Mutating a minibinder against a Vibrio NERD domain-containing protein

The target is a NERD domain-containing protein from Vibrio, possibly just one domain of it: MNSLLMTTHTAPYMPLLQFCQQPTAEILQPFSIQEEGSDKVEHLQRWLTELPHLAGNVLLHFPCPSLERQIDAVVLYRGIVFVIEMKLGGSSYTSADVAATSQLAHALKAHHQASHDKFVVPILIATKANPQGAAIQVSSDLVCNTMCDSGEHLAALIEHFSNQFKYDEIMVEDWAELSFIDQP

The starting design is a 63-residue minibinder: MSRSRLFVELEDDPDNPDPSRPAPYYRVIRVDPGGRIRILAREPISPEGISIEELAEIFREAA

Modelled complex:
Amino acid sequence: MNSLLMTTHTAPYMPLLQFCQQPTAEILQPFSIQEEGSDKVEHLQRWLTELPHLAGNVLLHFPCPSLERQIDAVVLYRGIVFVIEMKLGGSSYTSADVAATSQLAHALKAHHQASHDKFVVPILIATKANPQGAAIQVSSDLVCNTMCDSGEHLAALIEHFSNQFKYDEIMVEDWAELSFIDQP
Amino acid sequence: MSRSRLFVELEDDPDNPDPSRPAPYYRVIRVDPGGRIRILAREPISPEGISIEELAEIFREAA
């Protein structure tokens, strides 16, 4: 009998209020983030603290096994799944980075069991690039086109989506389960 | 055979965009493999926004 490691387990997560109020150093360990990752966490804390209501959750380095990658940050806010990739110091939203961010969102939608029936919004942040407006387009699998921002308007962008789309709250304990399927 | 793709596109007021409010309209668009866009419908968005059930229904009916 060895089901010791054969469990449904959950990815680490943190309520948004706690995430925005704790010192950066206290966030790194629960998410197994090395010191070189602290700049992304610190930026994300500053950007997300601008949300009018810090009622949601953040997950850092969320796994995407089908692509053998991790998502920098997932924010669960008012029923929407925001997939956030950050390029600190990036001066443009390259087509490769836009496509890679979209790939993570679509892979999550297709393979992460708890994401199958959720609205998924990919966001690419390049901190030295000018903010970029684009029409919001949603594909039939309920994944949005990649939104591009410098980070300065991240909270406004998240709130904008929350005002457009009314959804049931996501129970983070259920969403954080690491249950992935091969065929959606 | 290549397939066209369906999208729901939010239509902001270009003269007075307000990110704190729902967009007034959405369009249902179909994009052919060559990139040609066809607008299948244009509908108002309720003040409460679009529910996930409404979004799924829109795609089902346009398919």

All structures and binding effects here are computed rather than measured, and they could be mistaken.

The binder's first strand runs alongside a strand of the target, with backbone hydrogen bonds from binder Val8 to target Val138 and from binder Leu10 to target Ile136. The Leu10 side chain rests against the target's Ile136, Gln164 and Phe165. A binder loop, Pro19 to Ala23, follows the target helix bearing His160, Asn163 and Gln164. Binder Ile50 pairs its backbone with target Gln164 and Lys166, and the binder's helix lays Ile52, Leu55 and Phe59 around target Leu142. Each step mutates the best design so far, called the parent, and is judged against it.

Step 1. When it comes to Leu10 to Phe, Ile50 to Tyr and Phe59 to Thr, predicted binding gets much worse. The variant has no reliable placement on the target. In the parent, Leu10 and Ile50 both touch target Phe165, while Phe59 covers target Ser139, Ser140 and Leu142. Rings may crowd the first two sites and threonine may underfill the third, but these effects cannot be separated.

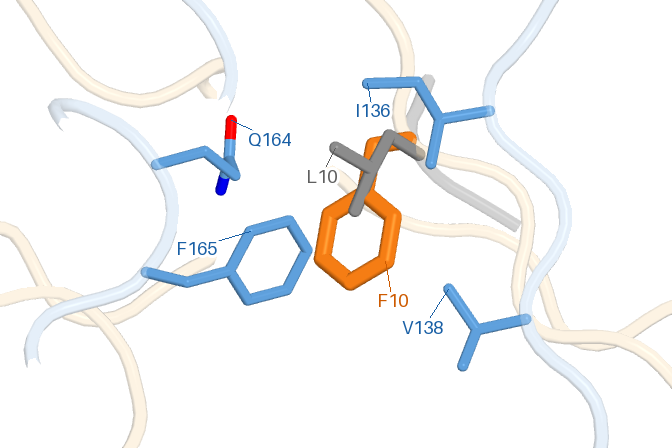
Binder Leu10 to Phe beside target Ile136, Val138, Gln164 and Phe165, with the old side chain gray, the new one orange and the target's residues blue. Each close-up shows one of several predicted models, with close polar atoms joined by dashes; a bond that most other predictions lack is treated as absent in the text.

Step 2. Leu10 to Asn, Glu48 to Asn and Phe59 to Leu have a strongly negative binding outlook. No convincing complex emerges. Glu48 only grazes target Lys166, so suspicion falls on the other two: asparagine brings a polar amide to the greasy surface of target Ile136 and Phe165, and leucine lacks the broad face of Phe59.

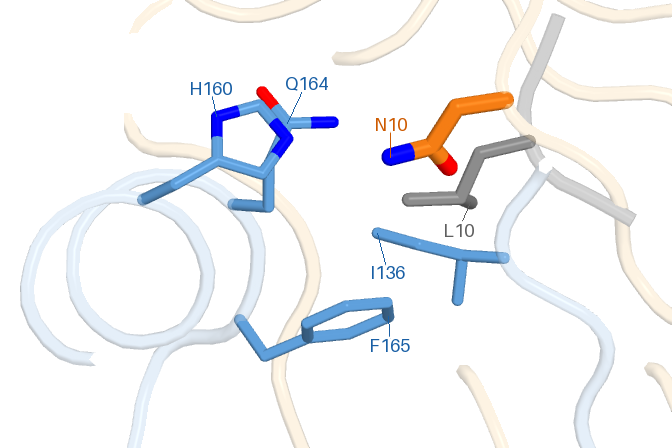
Binder Leu10 to Asn near target Ile136, His160, Gln164 and Phe165.

Step 3. With Glu9 to Arg and Phe59 to Tyr in place, the binder is predicted to hold the target far more loosely. Its position becomes uncertain. Glu9 lies against target Ala135 and Gln137 and hydrogen-bonds to the latter, and arginine reverses its charge. Tyrosine adds only a hydroxyl at 59, which could be costly if the ring tip is buried.

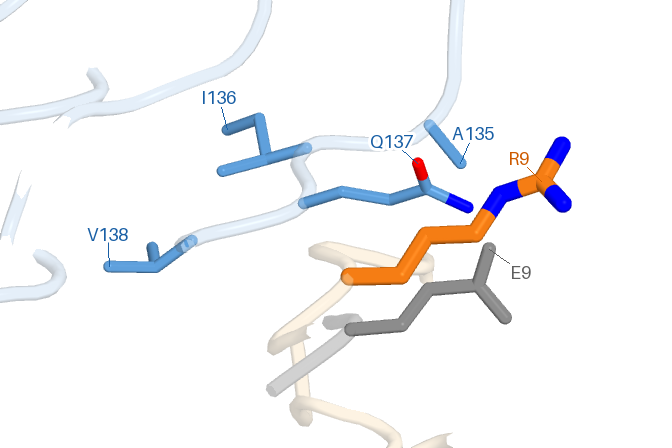
Binder Glu9 to Arg, laid onto the parent's pose, with target Ala135, Ile136, Gln137 and Val138.

Step 4. Checked in silico, Glu9 to Phe, Ser20 to Asn and Ile50 to Arg look like a major downgrade. Again there is no dependable binding mode. Phenylalanine cannot make Glu9's hydrogen bond to target Gln137, and arginine puts a charge where Ile50 meets target Phe165. Ser20 bonds to target Asn163 through its backbone, so the effect of asparagine is harder to read.

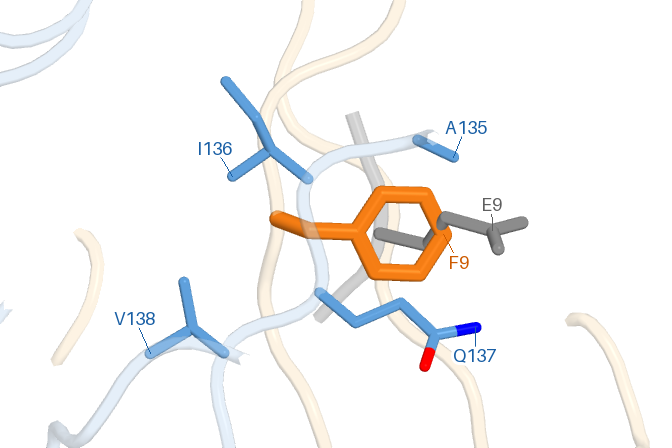
Binder Glu9 to Phe, superposed on the parent's pose, with target Ala135, Ile136, Gln137 and Val138.

Step 5. For Leu10 to Tyr with Ile29 to Thr, computed binding falls sharply. The binder finds no settled position. Tyrosine is plausibly too large for the space Leu10 fills between target Ile136, Gln164 and Phe165. Ile29 hardly reaches target Gln137, but threonine there could weaken the binder's own fold.

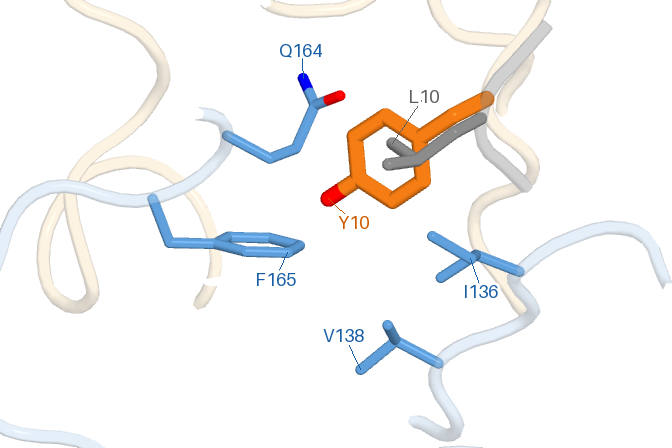
Binder Leu10 to Tyr among target Ile136, Val138, Gln164 and Phe165.

Step 6. The binding outlook for Phe7 to Tyr and Ile52 to Trp is likely negative. Tyr7 keeps the contacts with target Val138 and Ser139 and adds Gln137. Trp52 stays against target Tyr167 and gains a backbone hydrogen bond with Lys166, but gives up the isoleucine's contacts with Lys118 and Leu142. Binder Asp18 also picks up a backbone hydrogen bond to target His160. The lost nonpolar packing may outweigh these additions.

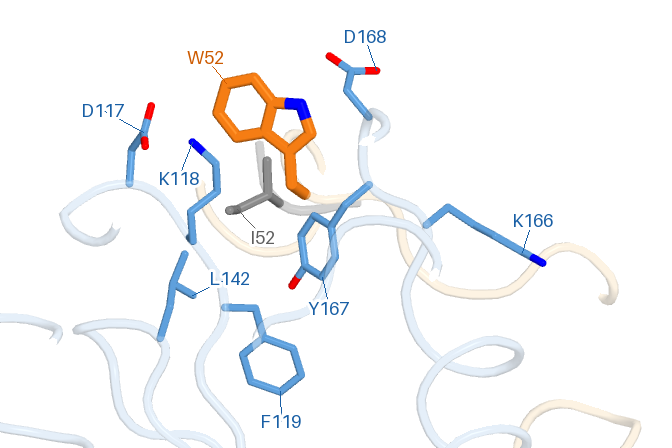
Binder Ile52 to Trp near target Lys118, Leu142, Lys166 and Tyr167.

Step 7. Once Ala23 to Ser and Phe59 to Ala are introduced, the binder is expected to bind much more weakly. The complex is no longer well defined. Ala23 bonds to target Gln164 through its backbone, which serine could still do. Removing the ring that covers target Ser139, Ser140 and Leu142 seems the likelier cause.

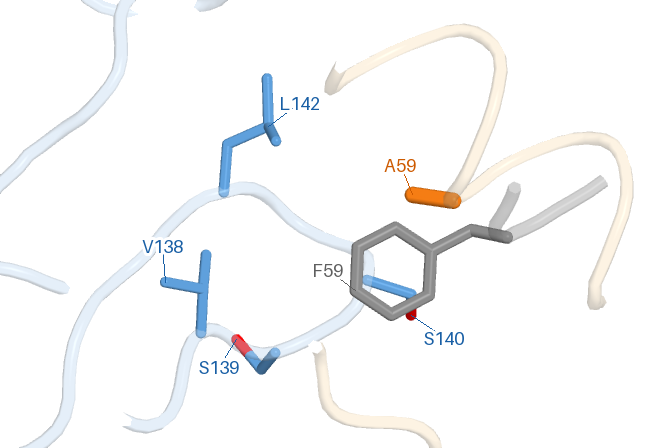
Binder Phe59 to Ala opposite target Val138, Ser139, Ser140 and Leu142.

Step 8. Modelled together, Glu9 to Val and Ala56 to Arg look like an upgrade. Val9 still touches target Gln137, though the hydrogen bond and the Ala135 contact are gone. Ala56 had no consistent partner, whereas Arg56 lies along target Leu142 and hydrogen-bonds to the backbone of Asp117. Valine suits a strand, and arginine offers a long nonpolar stem with a polar tip, so either could contribute. Both mutations carry forward in the new parent.

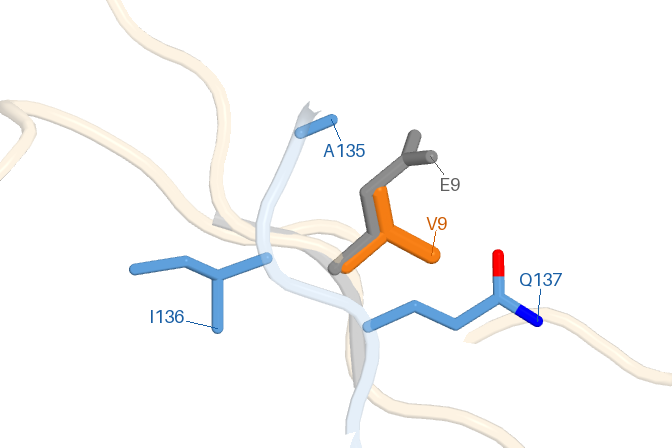
Binder Glu9 to Val beside target Ala135, Ile136 and Gln137.

Step 9. As for Asp18 to Tyr, Ile50 to Trp and Leu55 to Ile, predicted binding gets far worse. Asp18 only brushed target His160, while Tyr18 reaches His153, Ala156 and Leu157 and hydrogen-bonds to the backbone of Gln132. Trp50 and Ile55 keep their predecessors' partners, but binder Phe59 loses target Leu142. A bulky residue at 50 or a beta-branched one at 55 may shift the binder's helix, although the contacts hardly account for so large a drop.

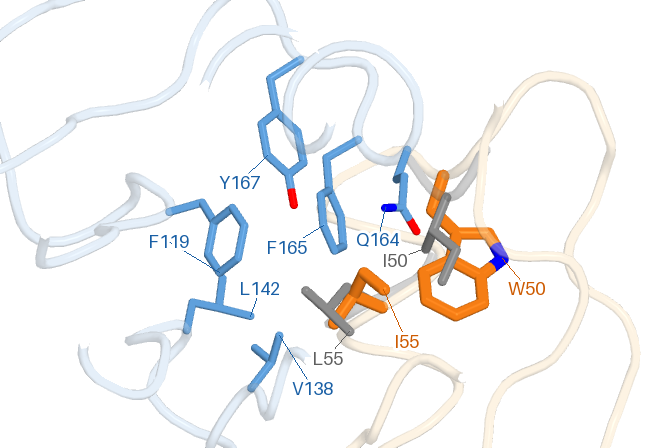
Binder Ile50 to Trp and Leu55 to Ile with target Val138, Leu142, Gln164, Phe165 and Tyr167.

Step 10. Ser20 to Arg, Ile45 to Val and Phe59 to Asp give a very poor binding outlook. No trustworthy arrangement is found. Ser20's bond to target Asn163 uses its backbone, and Ile45 just skims target Gln164. The harshest change is probably aspartate, a short charged group replacing a ring that spans target Val138, Ser139, Ser140 and Leu142.

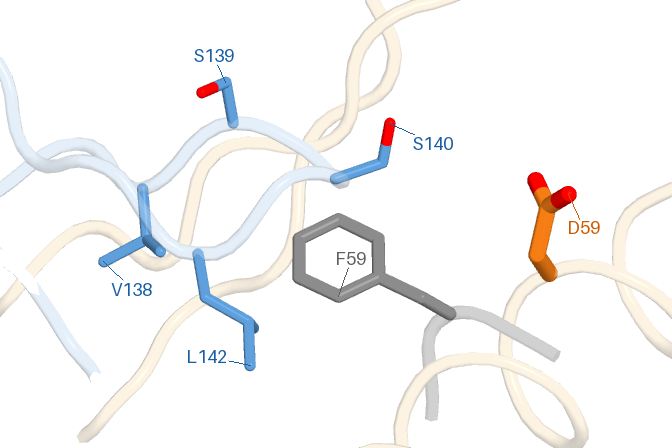
Binder Phe59 to Asp, laid onto the parent's pose, with target Val138, Ser139, Ser140 and Leu142.

Step 11. With Ile45 to Tyr, Ile52 to Met and Leu55 to Phe, the binder is predicted to bind far less tightly. It does not dock convincingly. In the parent, Ile45 is marginal, Ile52 touches target Leu142 and Tyr167, and Leu55 sits against Leu142 and Phe165. The new residues are still largely hydrophobic, which suggests that shape matters here too.

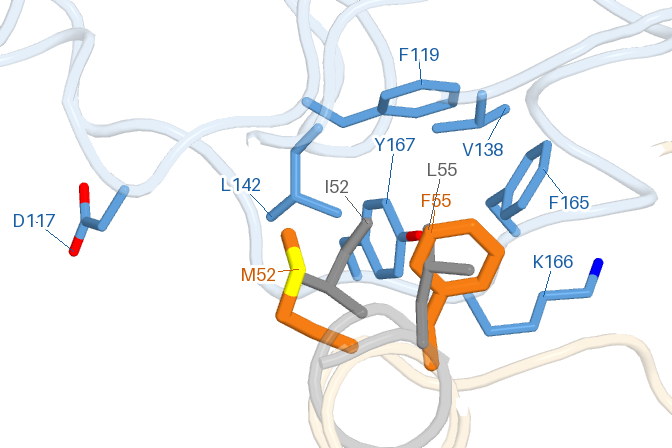
Binder Leu55 to Phe and Ile52 to Met near target Phe119, Leu142, Phe165 and Tyr167.

Step 12. Checked computationally, Leu10 to Arg, Arg21 to Val and Phe59 to Val look like a severe downgrade. The binder's placement is unresolved. Arg21 by now makes only glancing contact with target His160. More likely causes are the charge brought up to target Ile136 and Phe165 and the smaller side chain over Ser139, Ser140 and Leu142.

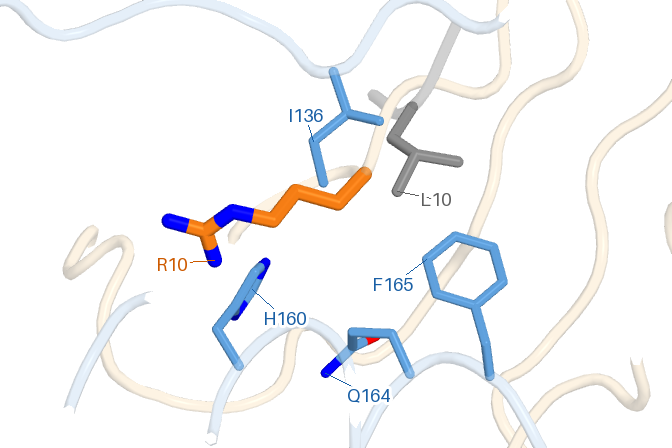
Binder Leu10 to Arg near target Ile136, His160, Gln164 and Phe165.

Step 13. When it comes to Arg21 to Ala, Ile50 to Leu and Ser51 to Thr, predicted binding gets better. Ala21 makes a backbone hydrogen bond to target His160, which arginine only skimmed. Leu50 preserves the backbone pairing with target Gln164 and Lys166 and the contact with Phe165. Thr51, like serine, scarcely reaches Lys166. The loop may settle closer, or leucine may fit better, but neither is tested alone. All three mutations join the parent.

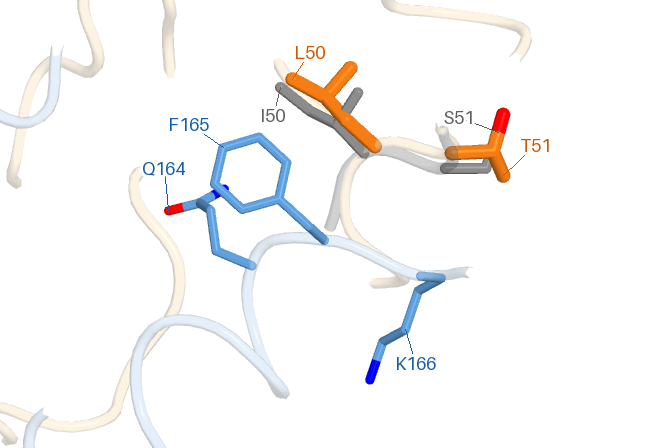
Binder Ile50 to Leu and Ser51 to Thr beside target Gln164, Phe165 and Lys166.

Step 14. The binding outlook for Ser20 to Phe and Gly34 to Ala is likely positive. In place of serine's backbone bond to target Asn163, Phe20 bonds through its backbone to His160 and sets its ring against His153, Ala156, Leu157 and His160. Binder Pro19 and Ala21 lose their bonds to His160, and Pro22 leaves Asn163. Covering this partly nonpolar patch plausibly repays those losses. Position 34 has no lasting target contact before or after, though an effect on the fold is possible. This variant becomes the parent.

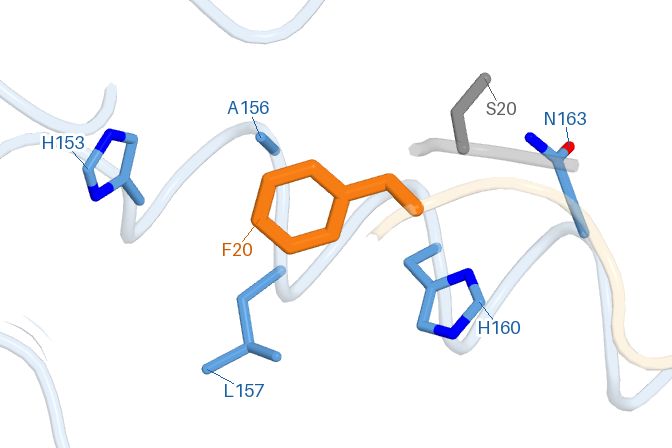
Binder Ser20 to Phe with target His153, Ala156, Leu157, His160 and Asn163.

Step 15. Once Ala23 to Gly, Leu50 to Ala and Phe59 to Glu are made, the binder is expected to hold on much more loosely. No credible complex results. Glycine may loosen the loop that bonds to target Gln164, alanine removes most of the side chain meeting Phe165, and glutamate puts a charge beside Leu142.

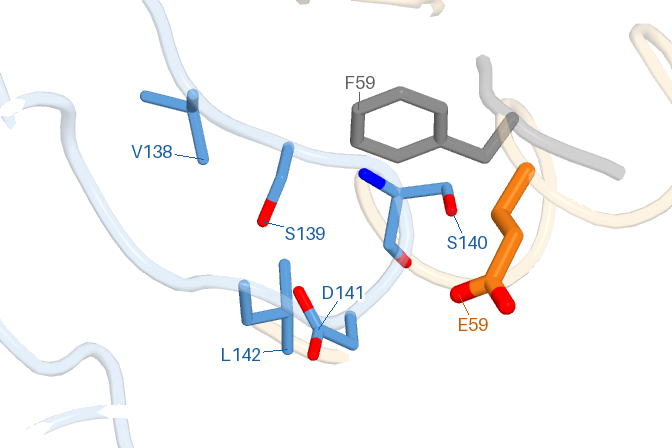
Binder Phe59 to Glu facing target Val138, Ser139, Ser140, Asp141 and Leu142.

Step 16. In silico, Ile45 to His and Leu50 to Tyr look like a large downgrade. His45 turns a faint contact with target Gln164 into a hydrogen bond, and binder Leu6 gains backbone pairing with target Ser140. Tyr50 keeps the backbone bonds to Gln164 and Lys166 but no longer touches Phe165, and binder Phe59 comes away from target Leu142. That same loss accompanied Trp50 in step 9, suggesting that a large ring at 50 disturbs the neighboring helix.

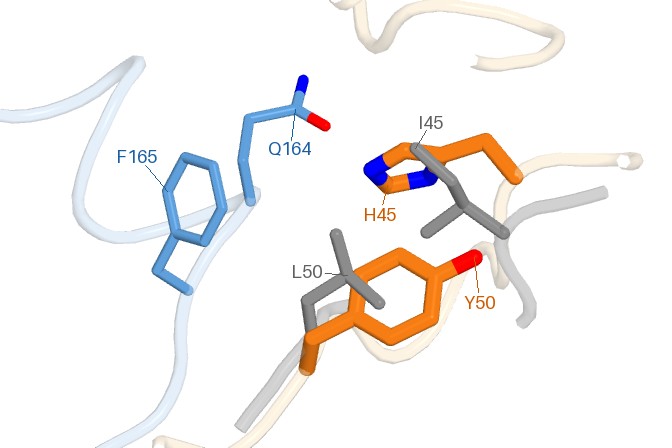
Binder Leu50 to Tyr and Ile45 to His beside target Gln164 and Phe165.

Step 17. For Phe7 to Tyr with Phe20 to Met, computed binding gets worse. Tyr7 touches target Gln137 and Ser139 just as phenylalanine does. Met20 reaches target Ala156 and Glu159 but loses His153, Leu157 and His160, while binder Pro19 regains its backbone bond to His160. A flexible chain seems to cover this patch less well than a ring, though Tyr7, also present in step 6, may share the cost.

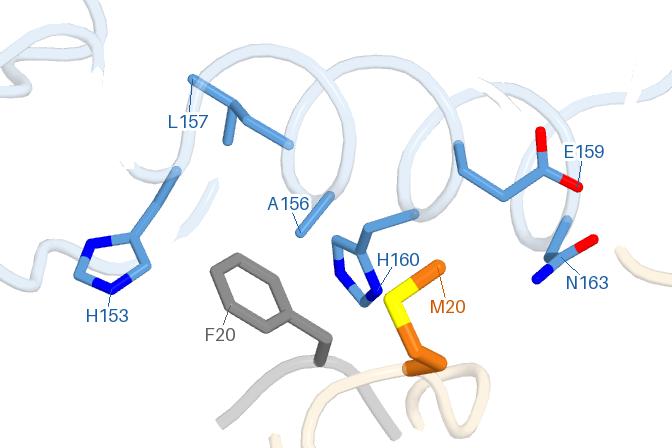
Binder Phe20 to Met near target His153, Ala156, Leu157, Glu159 and His160.

Step 18. Leu6 to Tyr and Leu55 to Arg have a sharply negative binding outlook. The binder has no clear seat on the target. Leu6 is at the fringe, lightly touching target Val138, Ser139 and Ser140. Leu55 lies against target Leu142 and Phe165, where a charged group would probably be hard to accommodate.

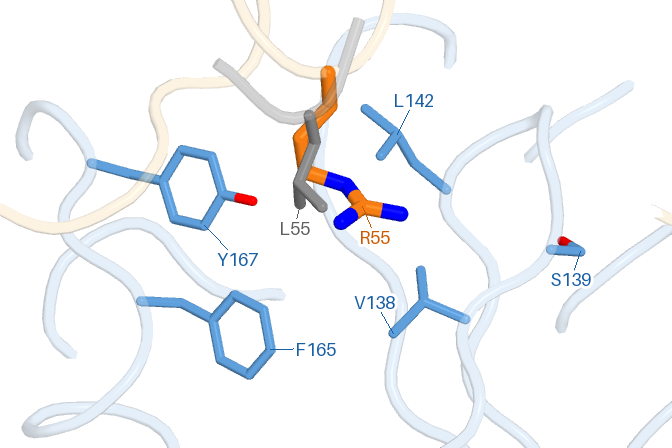
Binder Leu55 to Arg among target Val138, Ser139, Leu142, Phe165 and Tyr167.

The best design is the one from step 14: MSRSRLFVVLEDDPDNPDPFAPAPYYRVIRVDPAGRIRILAREPISPEGLTIEELREIFREAA

It carries Glu9 to Val, Ser20 to Phe, Arg21 to Ala, Gly34 to Ala, Ile50 to Leu, Ser51 to Thr and Ala56 to Arg. It is predicted to bind far better than the start, and its interface is modelled with confidence.

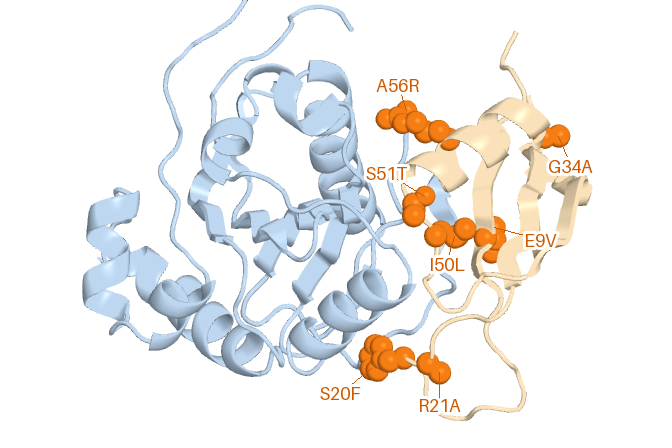
The whole final complex, with the target pale blue, the binder pale orange and the side chains that differ from the start as orange spheres.

The predictions favor a binder that pairs its backbone with the target in two places: binder positions 8 and 10 with target Val138 and Ile136, and position 50 with Gln164 and Lys166. Binder Ala23 adds a backbone bond to Gln164. Around these anchors they favor well-fitted nonpolar side chains: leucine at 10, 50 and 55 against target Phe165 and its neighbors, isoleucine at 52 against Tyr167, phenylalanine at 59 over Ser139, Ser140 and Leu142, and phenylalanine at 20 on His153, Ala156, Leu157 and His160. Phe7 and Val9 line target Gln137, and Arg56 leans on Leu142, although its bond to Asp117 does not persist in the final model.

The predictions disfavor rings or charges at binder positions 10, 50 and 55, and every tested replacement of Leu10, Leu55 or Phe59 belongs to a variant that fares far worse. Since all mutations came in groups, these preferences are inferences. Across the steps, extra hydrogen bonds do not appear to make up for lost packing against target Leu142 and Phe165.